# Reshaping a minibinder against a cytochrome P460 domain

The surface this binder covered was a short helix and its neighbouring loops on a bacterial cytochrome P460 domain-containing protein. It mixed phenylalanine, methionine, cysteine and proline with polar groups and scattered charges.

The target sequence: MKWFPMMLLALALAPLGVSAADAPVAPNGIALFGDYRSWEVIAPSYREDKNHIRVVLGNPAAVKAMRAKVRPMPDGAVLAKVAWTVRKHPDFPVATVPDSFAQVEFMVKDTAKYKDTGGWGFARFVGNSYKPYGKDAGFVMECFGCHTPVKGNDYLFTGYAQVP

The starting binder, 85 residues long: MSDKSLKEKLMEVIFYLESLPEEDGKESIFDLEPTDKNYKKIKEAFRKIEELKKKYNTDMMKDFKKAWKIIYKAFLKRYEEAKKQ

Predicted complex (target, then binder):
Amino acid sequence: MKWFPMMLLALALAPLGVSAADAPVAPNGIALFGDYRSWEVIAPSYREDKNHIRVVLGNPAAVKAMRAKVRPMPDGAVLAKVAWTVRKHPDFPVATVPDSFAQVEFMVKDTAKYKDTGGWGFARFVGNSYKPYGKDAGFVMECFGCHTPVKGNDYLFTGYAQVP
Amino acid sequence: MSDKSLKEKLMEVIFYLESLPEEDGKESIFDLEPTDKNYKKIKEAFRKIEELKKKYNTDMMKDFKKAWKIIYKAFLKRYEEAKKQ
């Protein structure tokens, strides 16, 4: 078997993504998607009541479905919502900009696995240490509960902030 | 002026529920201290959910109630344990 050369030539062919042994894991078993930092931007937003700048990123399956305006999202689609606190830019104070990382939240589409929550798994990782949110797997009901008002859009609040 | 939509009414309930742990310096509704004060507040929110479910028998409302009923039951369990001391 030619495993060693394949790992040297194609890291993308090995089990992809974050090593499960090193990644933080939410109480429901969803590990942090470390490669989320390289995913394509779907849409920014500002959440006024939290005073957060937020950016939704998507893996290739999620982005493809967003561009095509496909709902429901296909299995394997993953969204990451990154949130920062804000500040006025010190040299351009009319600009509100990110100050510090607050959290990242994932939505993972797997219709069979997450049947009880609309086909979506949820996870949140808080602060620079990526502390997993929640004491046990029941934490997902808080996430799911907040998303149910947009059930008609496959539980998604975000659209796609397309550029020409 | 038209009445608020079901979605708008549900968002109001969500924002109220999110405010409860924040008032006590907690990050999660699951960390809400099981005090008599908080019991009254979460019970009032769930009473509103029951009211909306009776008026609006939609798939969205079924999912909404399912999720928040689980959260409410988790609180009630902690509340009953706290009462036993």

The binder's first and third helices lay against the target stretch from Met141 to Lys151, while a binder loop reached toward target Tyr133 and Lys135. Every structure and binding effect here was predicted by computer, and none was measured. Each design was built on the best one so far, which we will call the baseline.

## I14T and W68S

Pairing I14T in the first helix with W68S in the third put the design behind the start in the prediction. Binder Trp68 had rested on target Gly145 and Cys146 and hydrogen-bonded to the Gly145 backbone, whereas serine made no lasting contact. Binder Thr14 kept target Cys146 but lost Pro149. Removing the large ring plausibly hurt, though neither substitution was tested alone.

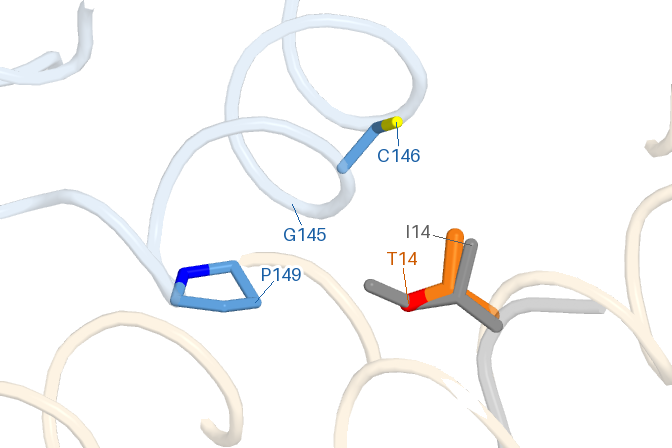
I14T, with the old side chain in gray, the new one in orange, and target Gly145, Cys146 and Pro149 in blue. Each close-up shows one of several predicted models, with close polar atoms joined by dashes; some don't hold up in repeat predictions, and the text doesn't count them.

## I14V and E18M

With I14V and E18M, both in the first helix, the design came out ahead in the prediction. Binder Val14 also kept target Cys146 and lost Pro149. Binder Met18 gave up the glutamate's salt bridge to target Arg47, but lay against Glu142 as well as Cys146. A neutral side chain may suit that acidic neighbour better, although the credit belongs to the pair. Both substitutions entered the baseline.

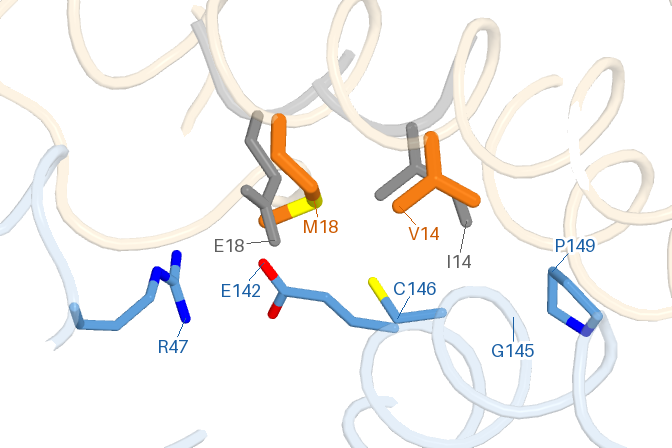
I14V and E18M beside target Arg47, Glu142, Gly145, Cys146 and Pro149.

## L10E

L10E, in the first helix, fell far behind in the prediction. Leucine and glutamate both touched target Pro149, so the contact survived while its chemistry changed. The likely cost was holding a charge against a nonpolar ring, which cannot replace the water a carboxylate gives up.

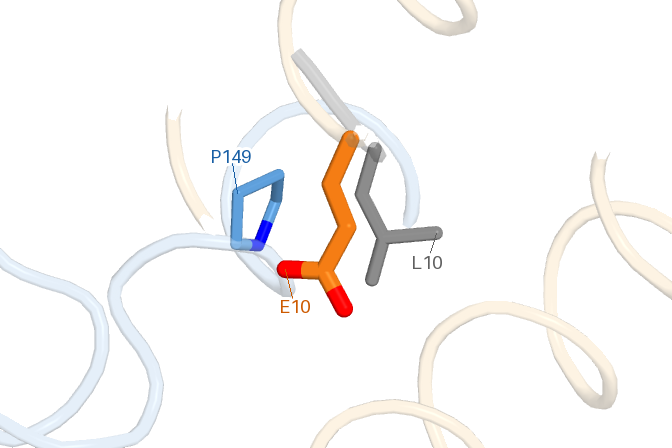
L10E next to target Pro149.

## F64G and A67T

The prediction placed the third-helix pair F64G and A67T far behind the baseline. Binder Phe64 had covered target Thr148 and Pro149, but glycine only grazed Thr148. Binder position 67 shifted from target Phe144 to Met141 and Gly145. Lost packing could explain the drop, as could a less stable helix, since both new residues are poorer helix formers.

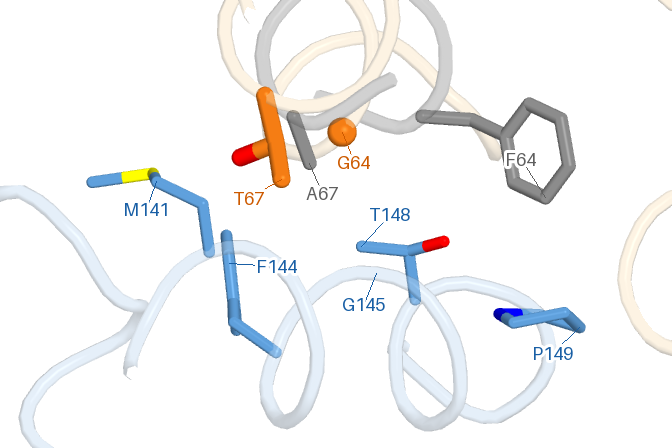
F64G and A67T with target Met141, Phe144, Gly145, Thr148 and Pro149.

## M60Q

M60Q, in the third helix, came out about level in the prediction and was not kept. Binder Met60 had leaned on target Pro149. Glutamine instead hydrogen-bonded to the backbone of target Thr148 and Pro149 and touched Lys151. Those bonds perhaps only repaid the cost of taking an amide out of water.

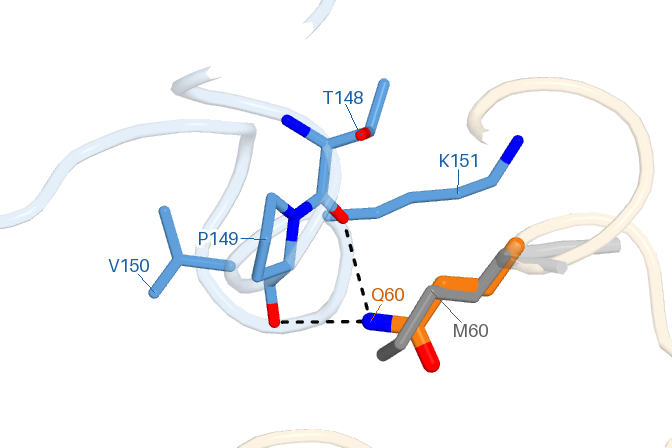
M60Q near target Thr148, Pro149, Val150 and Lys151.

## K66E

Reversing a third-helix charge with K66E left the design behind in the prediction. Binder Lys66 had donated a hydrogen bond to the backbone of target Asp116. Glutamate cannot donate that bond, and it found no stable contact. Repulsion from the aspartate may have added to the loss.

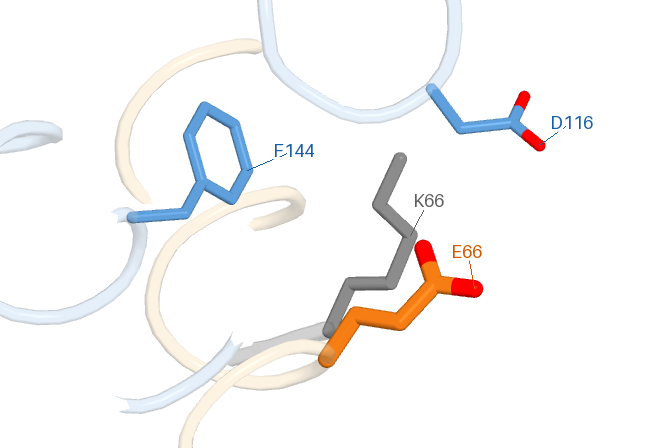
K66E with target Asp116 and Phe144.

## E22G and D63E

Together, E22G in the first helix and D63E in the third finished roughly even with the baseline in the prediction. Binder Gly22 lost the salt bridge to target Lys50, while binder Glu63 preserved the aspartate's salt bridge to target Lys151 and hydrogen bond to Tyr155. The Lys50 bridge may have been dispensable, or the substitutions may have offset each other. Neither was carried forward.

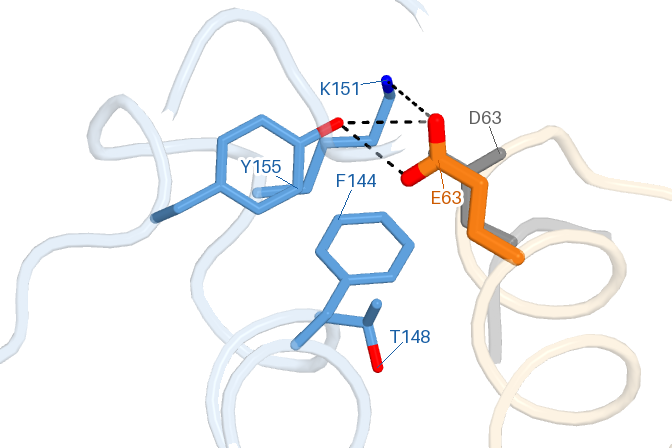
D63E among target Phe144, Thr148, Lys151 and Tyr155.

## F64I

On its own, F64I came out far behind in the prediction. Binder Ile64 still met target Thr148 but no longer reached Pro149, and binder Lys7 slipped off that proline too. Being hydrophobic was apparently not enough here: the site seemed to need the reach and flat face of the phenylalanine ring.

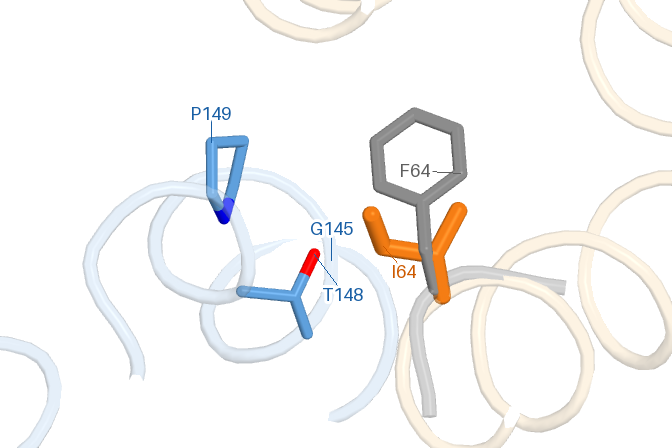
F64I beside target Gly145, Thr148 and Pro149.

## D31T

The loop substitution D31T landed behind the baseline in the prediction. Binder Asp31 had formed a salt bridge with target Lys135, and neutral threonine held no steady contact. The backbone hydrogen bond from binder Ile29 to target Glu142 also vanished, suggesting that the charge pair helped position the loop.

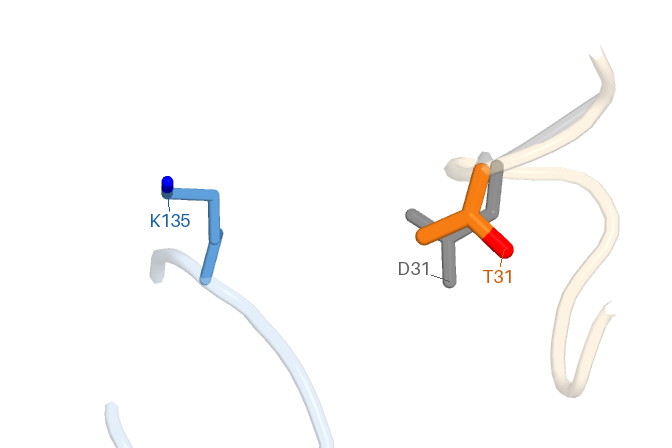
D31T with target Lys135.

## K65Y

K65Y, in the third helix, moved the design ahead in the prediction. Neither lysine nor tyrosine made sustained contact with the target. Elsewhere, binder Asp59 gained contact with target Lys151, and binder Trp68 lost contact with target Cys146. These shifts did not explain the gain. The substitution joined I14V and E18M in the baseline.

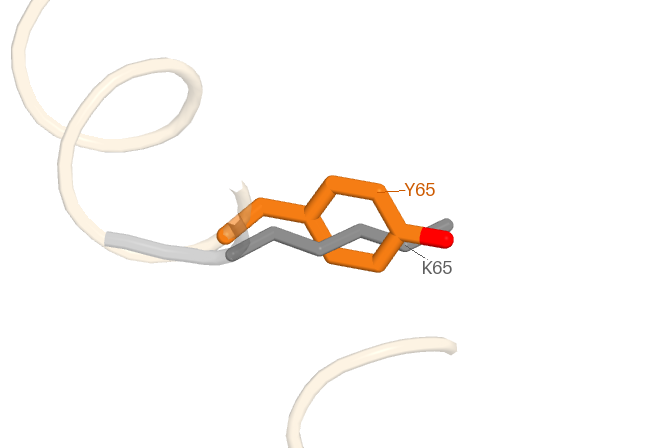
K65Y, with no target residue close enough to be drawn.

## K7Q and M60Q

Combining K7Q in the first helix with M60Q in the third gave a near tie with the new baseline in the prediction. Binder Gln7 sat on target Pro149 as lysine had. Binder Gln60 traded packing on that proline for a hydrogen bond to its backbone and stayed against target Lys151. Again the polar contact brought no evident benefit, and the baseline stood.

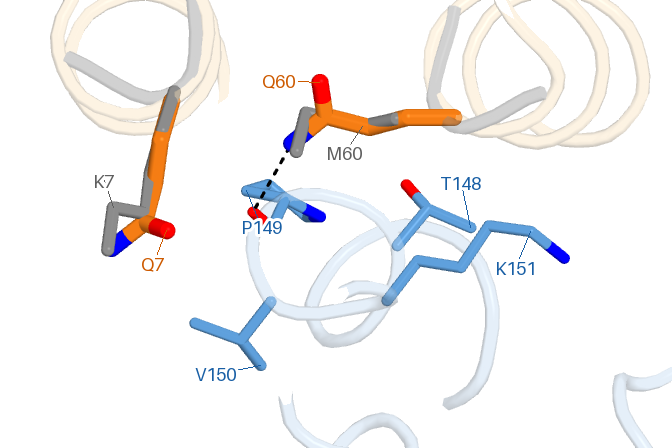
K7Q and M60Q near target Thr148, Pro149, Val150 and Lys151.

## K40E

K40E, in the second helix, came out neither ahead nor behind in the prediction and was set aside. Neither side chain engaged the target, which probably explains why the binder tolerated a charge reversal here but not at Lys66.

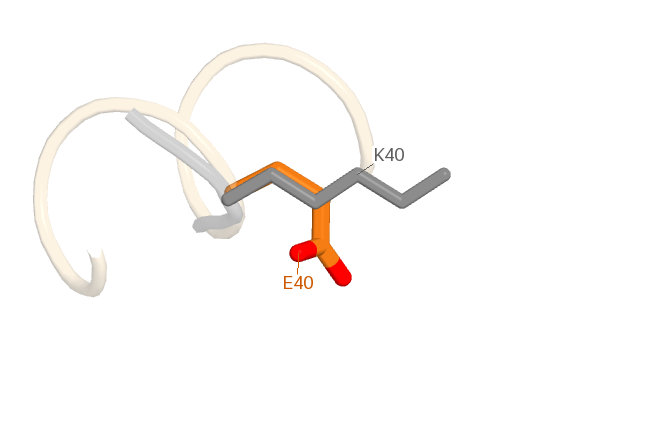
K40E, with no target residue near enough to appear.

## D63L

The design carrying D63L in the third helix dropped behind in the prediction. Leucine still pressed against target Phe144 and Lys151, but lost Thr148, the Lys151 salt bridge and the Tyr155 hydrogen bond. Binder Lys66 also let go of target Asp116. Since glutamate had been tolerated in a paired design, the carboxylate was probably what mattered.

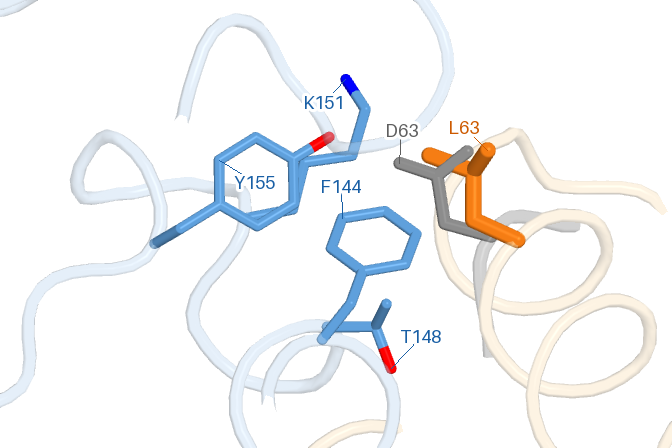
D63L among target Phe144, Thr148, Lys151 and Tyr155.

## K66R

With K66R, the prediction stayed about level, and lysine was retained. Binder Arg66 made the same hydrogen bond from the third helix to the backbone of target Asp116. Read alongside K66E, this suggested that either positively charged donor would serve.

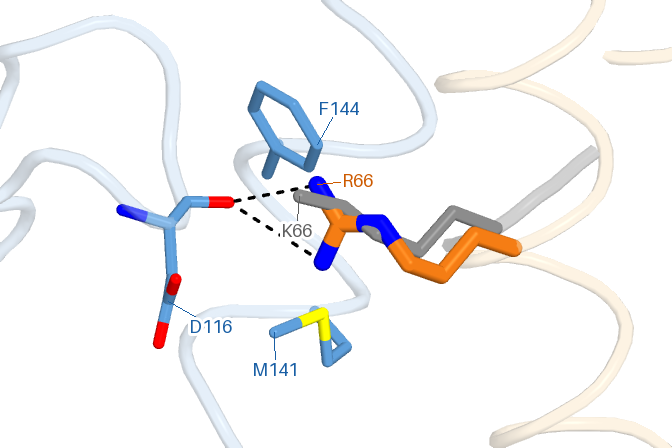
K66R with target Asp116, Met141 and Phe144.

## F30S

In the binder's loop, F30S came out behind in the prediction. The phenylalanine had lain across target Gly138, Phe139 and Glu142. Serine hydrogen-bonded to target Tyr133 and, through its own backbone, to Glu142. These bonds apparently could not make up for the surface the ring had covered.

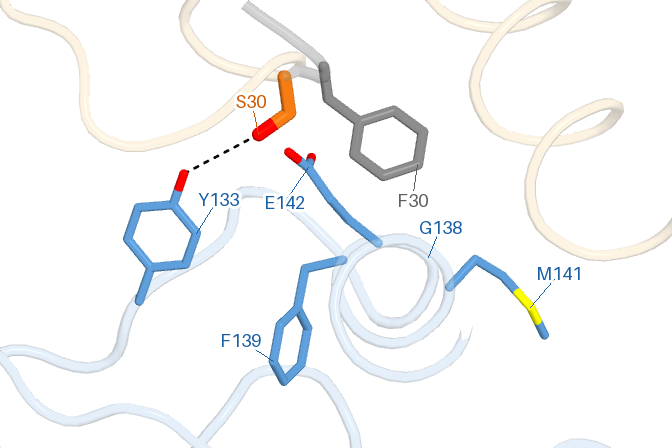
F30S beside target Tyr133, Gly138, Phe139, Met141 and Glu142.

## K7Q

Tested alone, K7Q ran about even with the baseline in the prediction and was not adopted. Both side chains reached from the first helix to target Pro149, so the contact probably relied on their carbon chains rather than on charge.

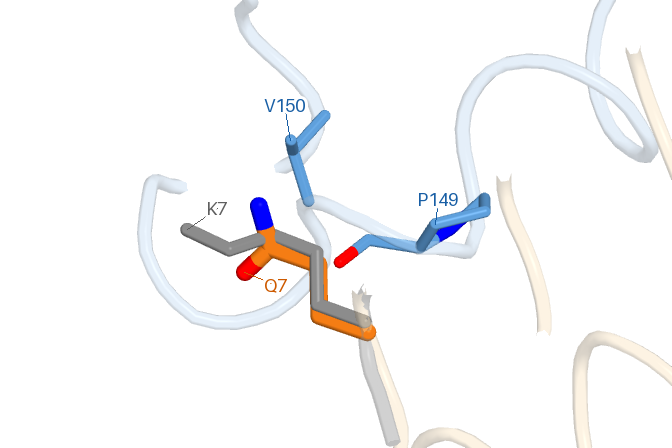
K7Q next to target Pro149 and Val150.

## I14V, E18M and K65Y

The best design overall carried I14V, E18M and K65Y. It came out ahead of the start in the prediction, with a confidently modelled interface.

Its sequence: MSDKSLKEKLMEVVFYLMSLPEEDGKESIFDLEPTDKNYKKIKEAFRKIEELKKKYNTDMMKDFYKAWKIIYKAFLKRYEEAKKQ

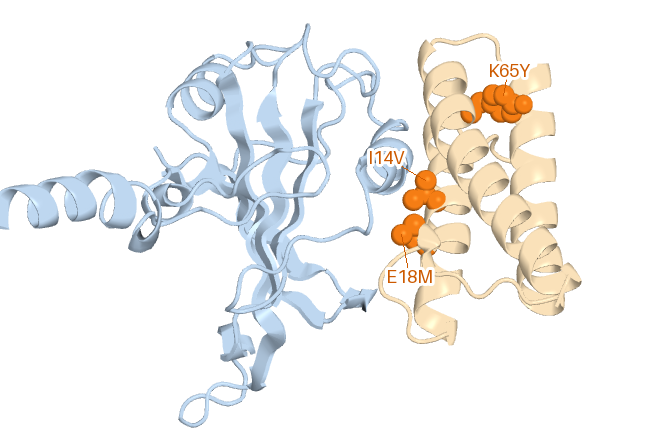
The whole final complex, with the target in pale blue, the binder in pale orange, and the I14V, E18M and K65Y side chains as orange spheres.

So what did this target want from a binder? Above all, the predictions favored nonpolar cover around target Pro149, from leucine at binder position 10 and phenylalanine at 64. They also favored binder Phe30 over target Gly138 and Phe139. Evidence from paired substitutions, which is less certain, supported binder Trp68 at target Gly145, and binder Val14 with Met18 at target Cys146.

Around that packing, the predictions favored matched polar groups: an acid at binder position 63 for target Lys151 and Tyr155, aspartate at binder position 31 for target Lys135, and lysine or arginine at binder position 66 for the backbone of target Asp116. Binder Tyr65 was preferred for unclear reasons, while positions 7 and 60 accepted glutamine and position 40 accepted glutamate. The changes to avoid, by these predictions, were putting an acid at binder position 10, shrinking the interface's aromatic rings, removing the acid at 31 or 63, and reversing the charge at 66.